Biochemist: What surface does this nanobody cover? The target is a HicA family toxin of a type II toxin-antitoxin system, from the DPANN group.

Target: MSGKKTRDGLDLNRILCVAQEMGVEIRTGGKHPYNLNYKGMRPCPIATSTHAKKMVVPWMAEATGLERTNLYQAIRRGYLN

Starting nanobody: QVQLQESGGGLVQAGGSLRLSCTASGRRLYIISMGWFRQAPGKEREFVATVTYNQRDTDYADSVKGRFTISRDNAKNTVYLQMNSLKPEDTAVYYCAASRGLGEGSASQYNYWGQGTQVTVSS

Modelled complex:
């Protein structure tokens, strides 16, 4: 887990830190190491096979309403605030 | 630090309307959820309504559904509570609350609180 990156090169741990900060549920187990969950949205997988910019950022934007550019920078640095 | 300032409380006759406002100021932070809680004399603070930054995900206490509408203006960091068809049992101090994360009906999910504004509904 430590040091693993998404398909487009984003650190998995940093993505999870941002997800935890924004308050979405992080589920473990199943087919992927992690899945983000929020209300009725489809789960968002967090794995080395994930394209973070194409999959995680739009998911986070739908959940929160924050701009995609800001979310992409947040997962790159590992924190939102 | 983030400060919340409520306004718009007051005295109103039963059946009337009031609109509360709450503006967040201070340190630049993403405030993902904003909401309202209320506390009547002798009672515990209760959830009223919440809205996320996306301005579409709202939730309401059953006692206010259909009468109260929450909204927010992200450019002004302001949340509003439109209260229609007010009843004497709506009398309370109304508190604005804000969360850096996605918040729901639990007060423990909210990081910042206003000082409260009194709403009094006379019969």
């Amino acid at each position: 887990m430590s040091g693993k990156k998404t398909r487009d090169g984003l650190d998995l741990n940093r993505i999870l830190c941002v997800a935890q900060e924004m308050g979405v549920e992080i589920r473990t187990g199943g087919k992927h190491p992690y899945n983000l969950n929020y209300k009725g949205m489809r789960p968002c997988p967090i794995a080395t096979s994930t394209h973070a910019k194409k999959m995680v950022v739009p998911w986070m934007a739908e959940a929160t309403g924050l701009e995609r550019t800001n979310l992409y920078q947040a997962i790159r640095r590992g924190y939102l605030n | 630090q983030v400060q919340l300032q409520e306004s718009g409380g007051g005295l109103v006759q039963a059946g009337g309307s009031l609109r509360l406002s709450c503006t967040a100021s201070g340190r630049r932070l993403y405030i993902i959820s904003m909401g309202w809680f209320r506390q009547a004399p002798g009672k515990e603070r209760e959830f009223v309504a919440t809205v996320t930054y996306n301005q579409r995900d709202t939730d309401y206490a059953d006692s206010v559904k259909g009468r109260f509408t929450i909204s927010r203006d992200n450019a002004k960091n302001t949340v509003y509570l439109q209260m229609n068809s007010l009843k004497p049992e709506d009398t309370a101090v109304y508190y604005c609350a804000a969360s850096r994360g996605l918040g729901e009906g639990s007060a423990s999910q909210y990081n910042y609180w206003g000082q409260g504004t009194q709403v009094t509904v006379s019969s």

Structural biologist: It covers a patch of helices and loops, including target Met22, Tyr38, Glu62 through Leu66, and the C-terminal Leu80 and Asn81. All structures and binding outcomes here are computed, not measured.

Biochemist: What happens with binder isoleucine 32 to proline and aspartate 57 to glutamate?

Structural biologist: The variant ranks far worse. Ile32 in CDR1 rests against target Met22, Thr64 and Leu66, while Asp57 in CDR2 only grazes the target. Afterward, no binding mode is reliable. Proline may distort CDR1, but the edits aren't separated.

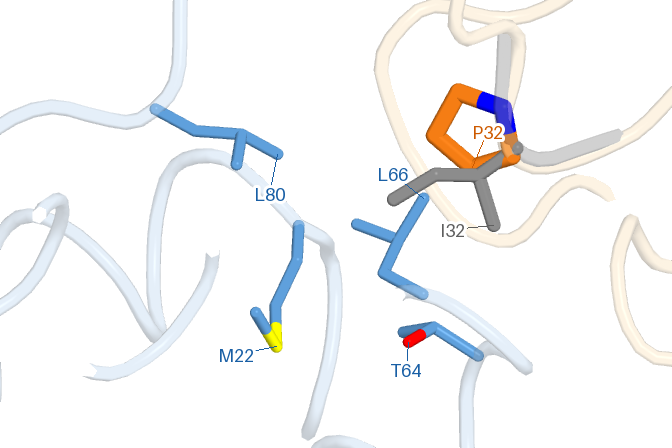
Isoleucine 32 to proline, overlaid on the earlier pose, with the old side chain gray, the new orange, and target Met22, Thr64 and Leu66 blue. Throughout, dashed lines are the polar contacts of just the one model drawn; a bond that most other predictions lack is treated as absent in the text.

Biochemist: And binder leucine 102 to valine?

Structural biologist: The predicted effect is strongly negative. Leu102 in CDR3 makes a backbone-to-backbone hydrogen bond with target Met22 and contacts Tyr38, Ala63 and Thr64. Valine leaves the docking uncertain, perhaps because it is too short to fill that space.

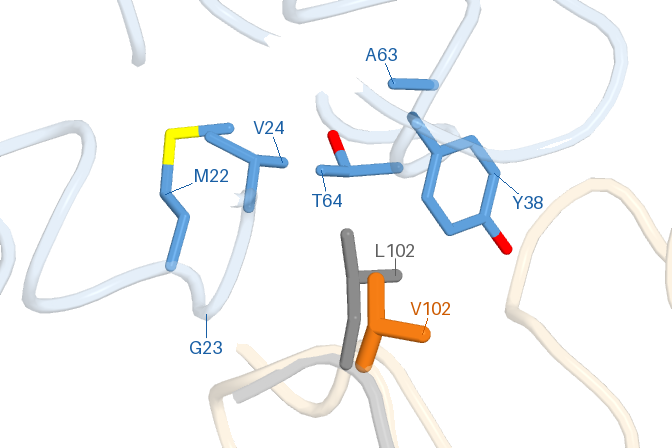
Leucine 102 to valine, beside target Met22, Tyr38, Ala63 and Thr64.

Biochemist: What about tyrosine 53 to tryptophan, in CDR2?

Structural biologist: That is expected to be a much weaker binder. Tyr53 lies against target Gly65 and Leu66, and tryptophan gives no dependable placement. Glycine lets a ring approach the backbone closely, and a larger ring may not fit there.

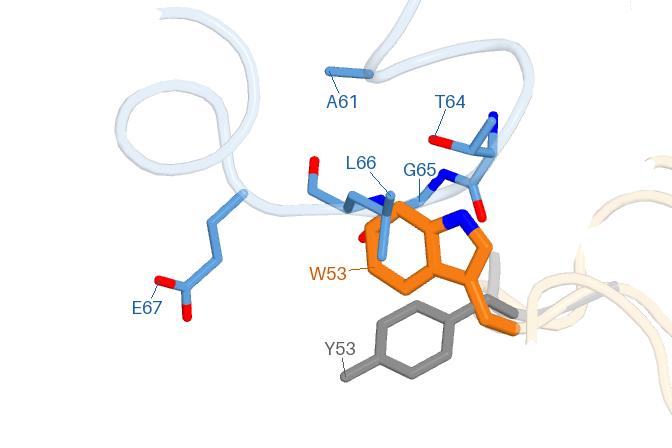
Tyrosine 53 to tryptophan, overlaid on the earlier pose, near target Gly65 and Leu66.

Biochemist: In CDR1, leucine 29 to tyrosine with isoleucine 32 to tyrosine?

Structural biologist: It ranks far worse. Leu29 originally touches target Asn81, and Ile32 the largely nonpolar patch around Met22. With two bulky rings the complex is uncertain; crowding is plausible, though either edit could be responsible.

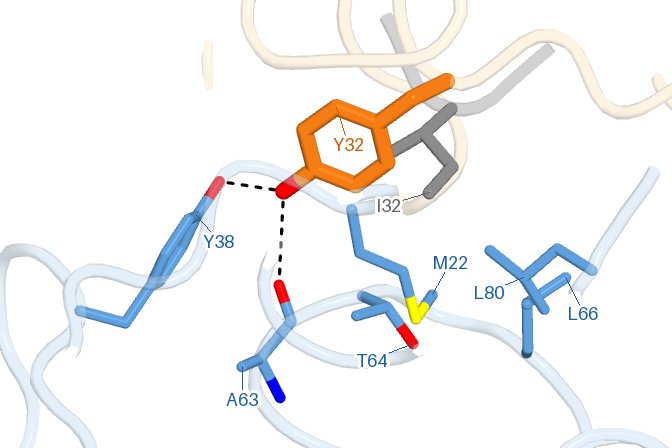
Isoleucine 32 to tyrosine, with target Met22, Thr64 and Leu66.

Biochemist: And binder isoleucine 32 to threonine alone?

Structural biologist: The predicted effect is again strongly negative, with no trustworthy pose. Threonine keeps the branching but is smaller and polar, suggesting that target Met22 and Leu66 favor a larger hydrocarbon partner.

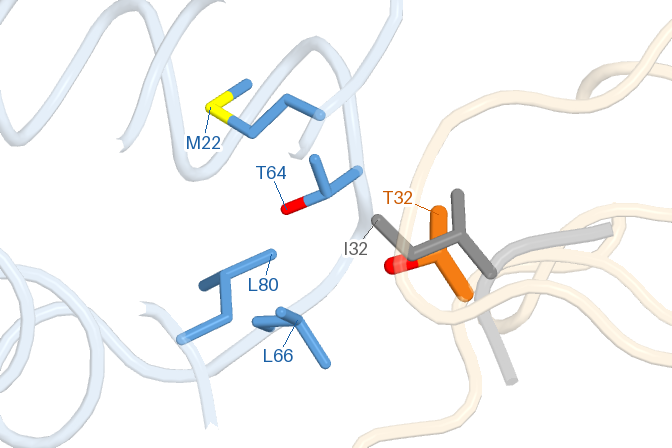
Isoleucine 32 to threonine, facing target Met22, Thr64 and Leu66.

Biochemist: In CDR3, glycine 101 to methionine with leucine 102 to alanine?

Structural biologist: A much weaker binder is expected. Gly101 skims target Glu21 and Met22, and alanine removes most of the side chain that meets Tyr38. The variant cannot be placed reliably, whether from lost packing, added bulk or both.

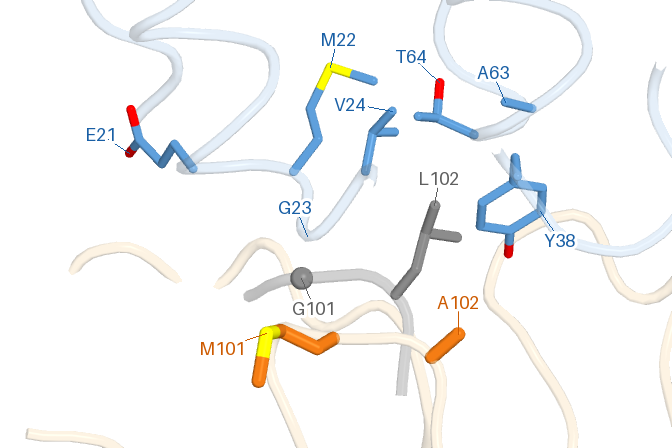
Glycine 101 to methionine and leucine 102 to alanine, near target Glu21, Met22 and Tyr38.

Biochemist: How about binder tyrosine 53 to proline with leucine 102 to tyrosine?

Structural biologist: That ranks far worse. One edit removes the aromatic ring from target Gly65 and Leu66; the other enlarges the side chain beside Tyr38. Without a clear docking arrangement, I can't divide the blame.

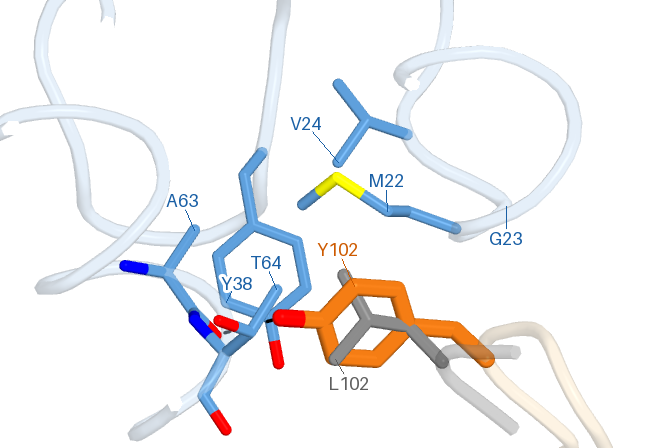
Leucine 102 to tyrosine, beside target Met22, Tyr38 and Thr64.

Biochemist: And binder tyrosine 53 to tryptophan with arginine 100 to serine?

Structural biologist: The predicted effect is strongly negative. Arg100 in CDR3 only brushes target Glu21, Met22 and Asn81. Shortening it leaves the pose unresolved, as with the tryptophan alone.

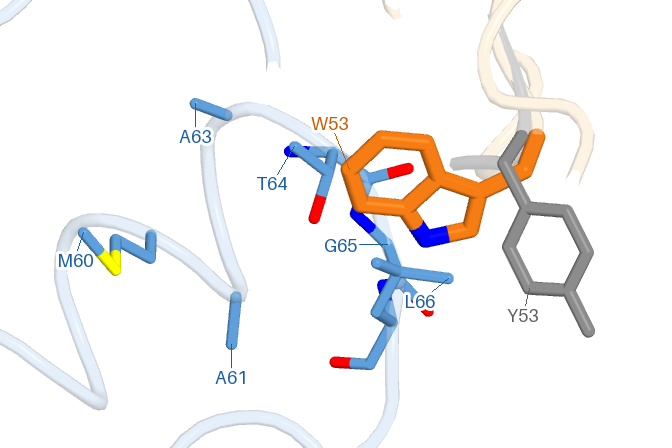
Tyrosine 53 to tryptophan, superposed on the earlier pose, by target Thr64, Gly65 and Leu66.

Biochemist: What about leucine 29 to valine with tyrosine 30 to isoleucine, in CDR1?

Structural biologist: This ranks far better and becomes the best design so far. Ile30 retains tyrosine's packing against target Leu66, Leu80 and Asn81 and its backbone hydrogen bond to Asn81, but loses the contact and hydrogen bond with Asn70. Val29 now hardly reaches Asn81. A compact aliphatic side chain may suit the target's leucines, but the contacts don't explain the gain, and neither edit is isolated.

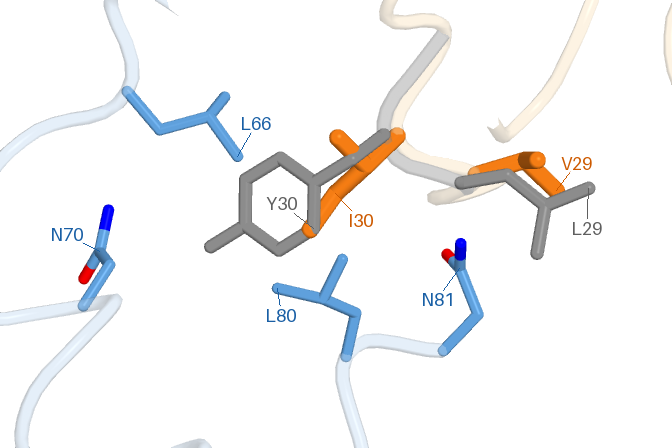
Leucine 29 to valine and tyrosine 30 to isoleucine, with target Leu66, Asn70, Leu80 and Asn81.

Biochemist: Carrying those forward, what of binder tyrosine 53 to tryptophan with glycine 101 to histidine?

Structural biologist: It is expected to be a much weaker binder than the best design so far. The edits add bulk near target Gly65 and Met22, respectively, and no convincing complex emerges. Tryptophan's earlier result suggests it could suffice to explain this.

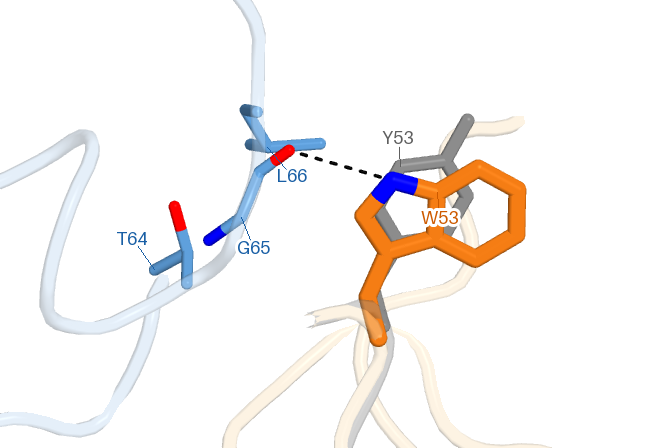
Tyrosine 53 to tryptophan, with target Thr64, Gly65 and Leu66.

Biochemist: And binder isoleucine 32 to leucine?

Structural biologist: The predicted effect is positive, so the edit stays. Leu32 meets the same target residues, Met22, Thr64 and Leu66, while binder Tyr53 gains contact with Thr64. Moving the branch outward preserves size and hydrophobicity and may improve the fit.

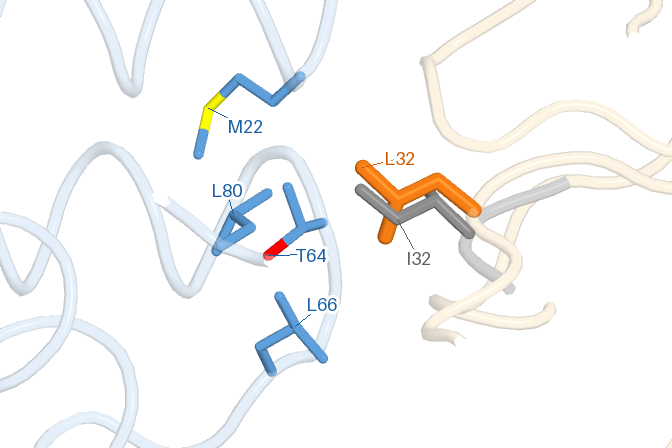
Isoleucine 32 to leucine, facing target Met22, Thr64 and Leu66.

Biochemist: From there, binder isoleucine 30 to valine with leucine 32 to serine?

Structural biologist: The pair ranks far worse. Both original side chains lean on target Leu66, and the smaller replacements give no reliable pose. They probably strip too much nonpolar surface from CDR1.

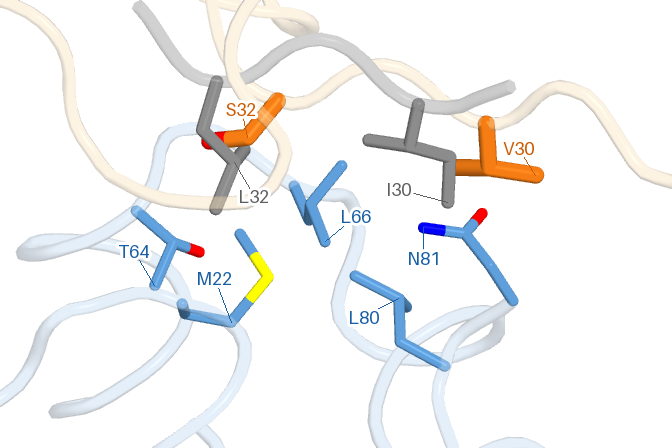
Isoleucine 30 to valine and leucine 32 to serine, near target Met22, Leu66 and Asn81.

Biochemist: In CDR2, asparagine 54 to glutamine with aspartate 57 to tyrosine?

Structural biologist: A much weaker binder is expected. In the best design so far, Asn54 hydrogen-bonds to the target backbone at Ala63 and Thr64, while Asp57 hydrogen-bonds to Tyr38 and touches Lys39. The variant's placement is uncertain; longer side chains may disrupt this close polar fit.

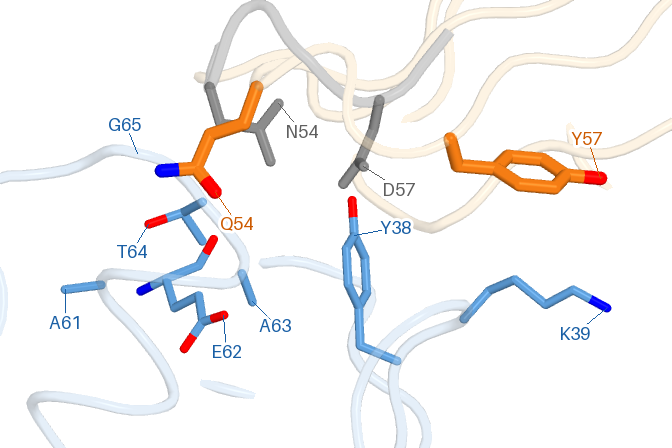
Asparagine 54 to glutamine and aspartate 57 to tyrosine, with target Tyr38, Lys39, Ala63 and Thr64.

Biochemist: What about binder leucine 32 to phenylalanine with threonine 52 to leucine?

Structural biologist: It ranks far worse. Phe32 keeps target Met22 and Thr64 but trades Leu66 for Leu80; position 52 in CDR2 still just grazes Tyr38. Binder Asn54, Asp57 and Arg100 gain contacts. However, Ile30 loses packing against target Asn81, Tyr53 loses Thr64, and Leu102 loses its backbone bond to Met22. The added bulk may shift all three loops.

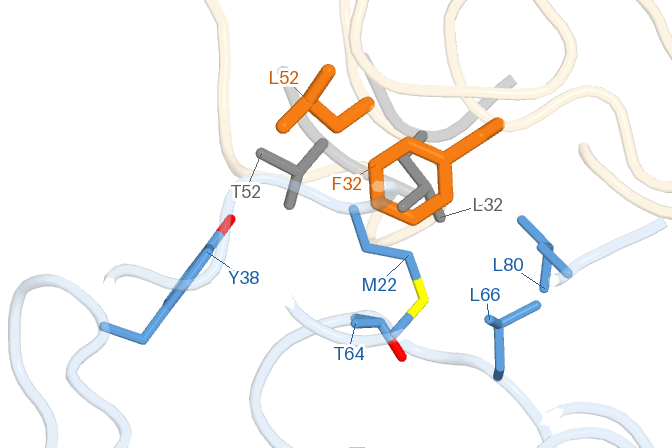
Leucine 32 to phenylalanine and threonine 52 to leucine, near target Met22, Tyr38, Leu66 and Leu80.

Biochemist: In CDR3, glycine 101 to alanine with glycine 103 to alanine?

Structural biologist: That is expected to be a stronger binder, and both edits are kept. Ala101 adds target Gly23 to its faint contacts with Glu21 and Met22; position 103 has no lasting contact either way. Contacts explain little here. Alanine is less flexible than glycine, so the pair may steady the loop around Leu102.

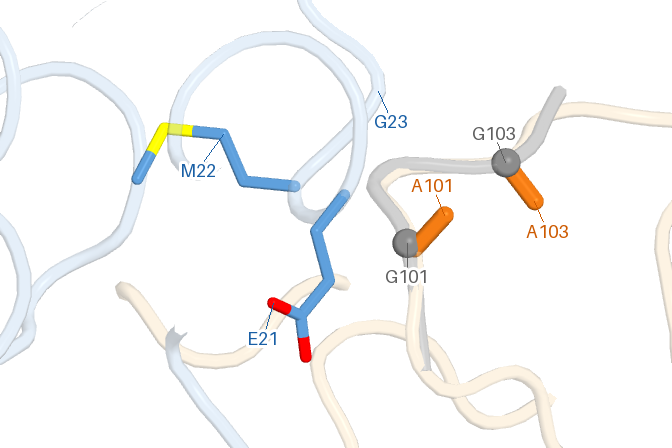
Glycine 101 to alanine and glycine 103 to alanine, with target Glu21, Met22 and Gly23.

Biochemist: And binder leucine 32 to aspartate with tyrosine 53 to aspartate?

Structural biologist: The predicted effect is strongly negative. Both original residues cover target Thr64 and Leu66, and the variant finds no dependable pose. Burying two negative charges there is probably costly.

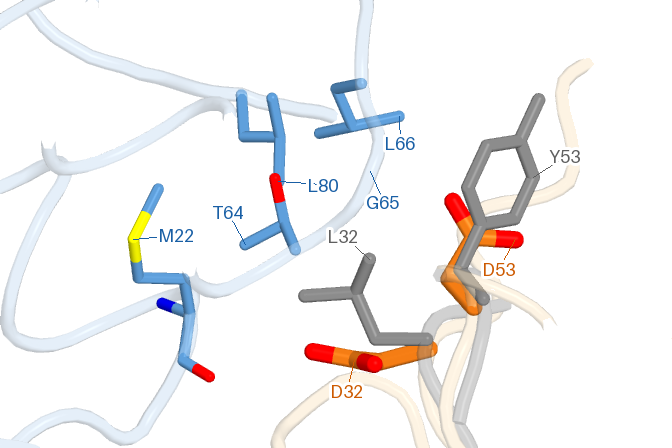
Leucine 32 to aspartate and tyrosine 53 to aspartate, overlaid on the earlier pose, by target Met22, Thr64 and Leu66.

Biochemist: What about binder asparagine 54 to threonine with aspartate 57 to phenylalanine?

Structural biologist: It ranks worse. Thr54 touches target Thr64, and Phe57 lies against Tyr38 and Lys39, but both positions lose their hydrogen bonds. Binder Leu102 gains contact with target Ala63, while Tyr53 loses Thr64. The new packing apparently fails to replace the polar interactions.

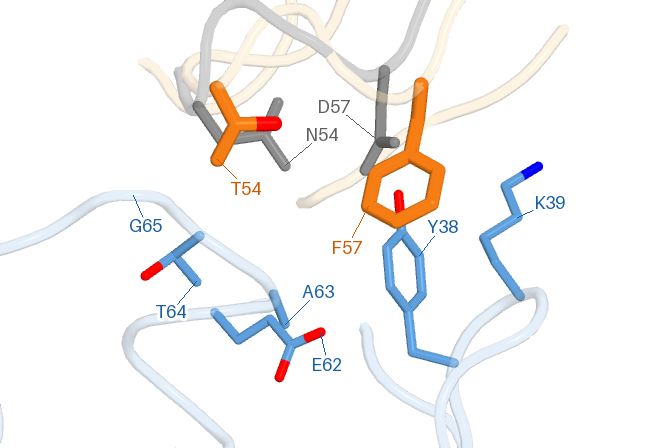
Asparagine 54 to threonine and aspartate 57 to phenylalanine, with target Tyr38, Lys39, Ala63 and Thr64.

Biochemist: Which design is best overall?

Structural biologist: The one carrying Val29, Ile30, Leu32, Ala101 and Ala103. It ranks far better than the start, and its interface is confidently predicted.

Final nanobody: QVQLQESGGGLVQAGGSLRLSCTASGRRVIILSMGWFRQAPGKEREFVATVTYNQRDTDYADSVKGRFTISRDNAKNTVYLQMNSLKPEDTAVYYCAASRALAEGSASQYNYWGQGTQVTVSS

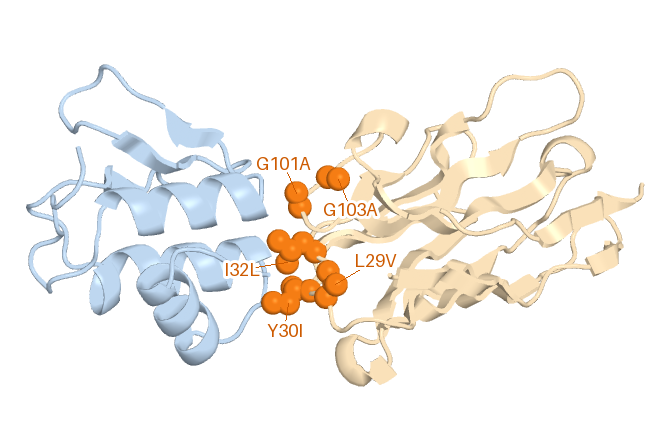
The final complex, with the target pale blue, the binder pale orange, and side chains that differ from the start as orange spheres.

Biochemist: So what does this target want from a binder?

Structural biologist: The predictions favor medium-sized aliphatic side chains in CDR1: Ile30 against target Leu66, Leu80 and Asn81, and Leu32 against Met22, Thr64 and Leu66. In CDR3 they favor Leu102, flanked by alanines, touching target Tyr38 and bonding to the Met22 backbone.

In CDR2 they favor Tyr53 over target Gly65, and short hydrogen-bonding residues: Asn54 for the target backbone and Asp57 for Tyr38. The final model also has salt bridges from binder Arg56 to target Glu62 and binder Glu104 to target Lys39, though no variant tests them.

They argue against threonine at binder position 32, tryptophan at 53 and valine at 102. Less certainly, because the edits come in pairs, they also disfavor proline, aromatic or other polar residues at 32, and giving up the hydrogen bonds at 54 and 57.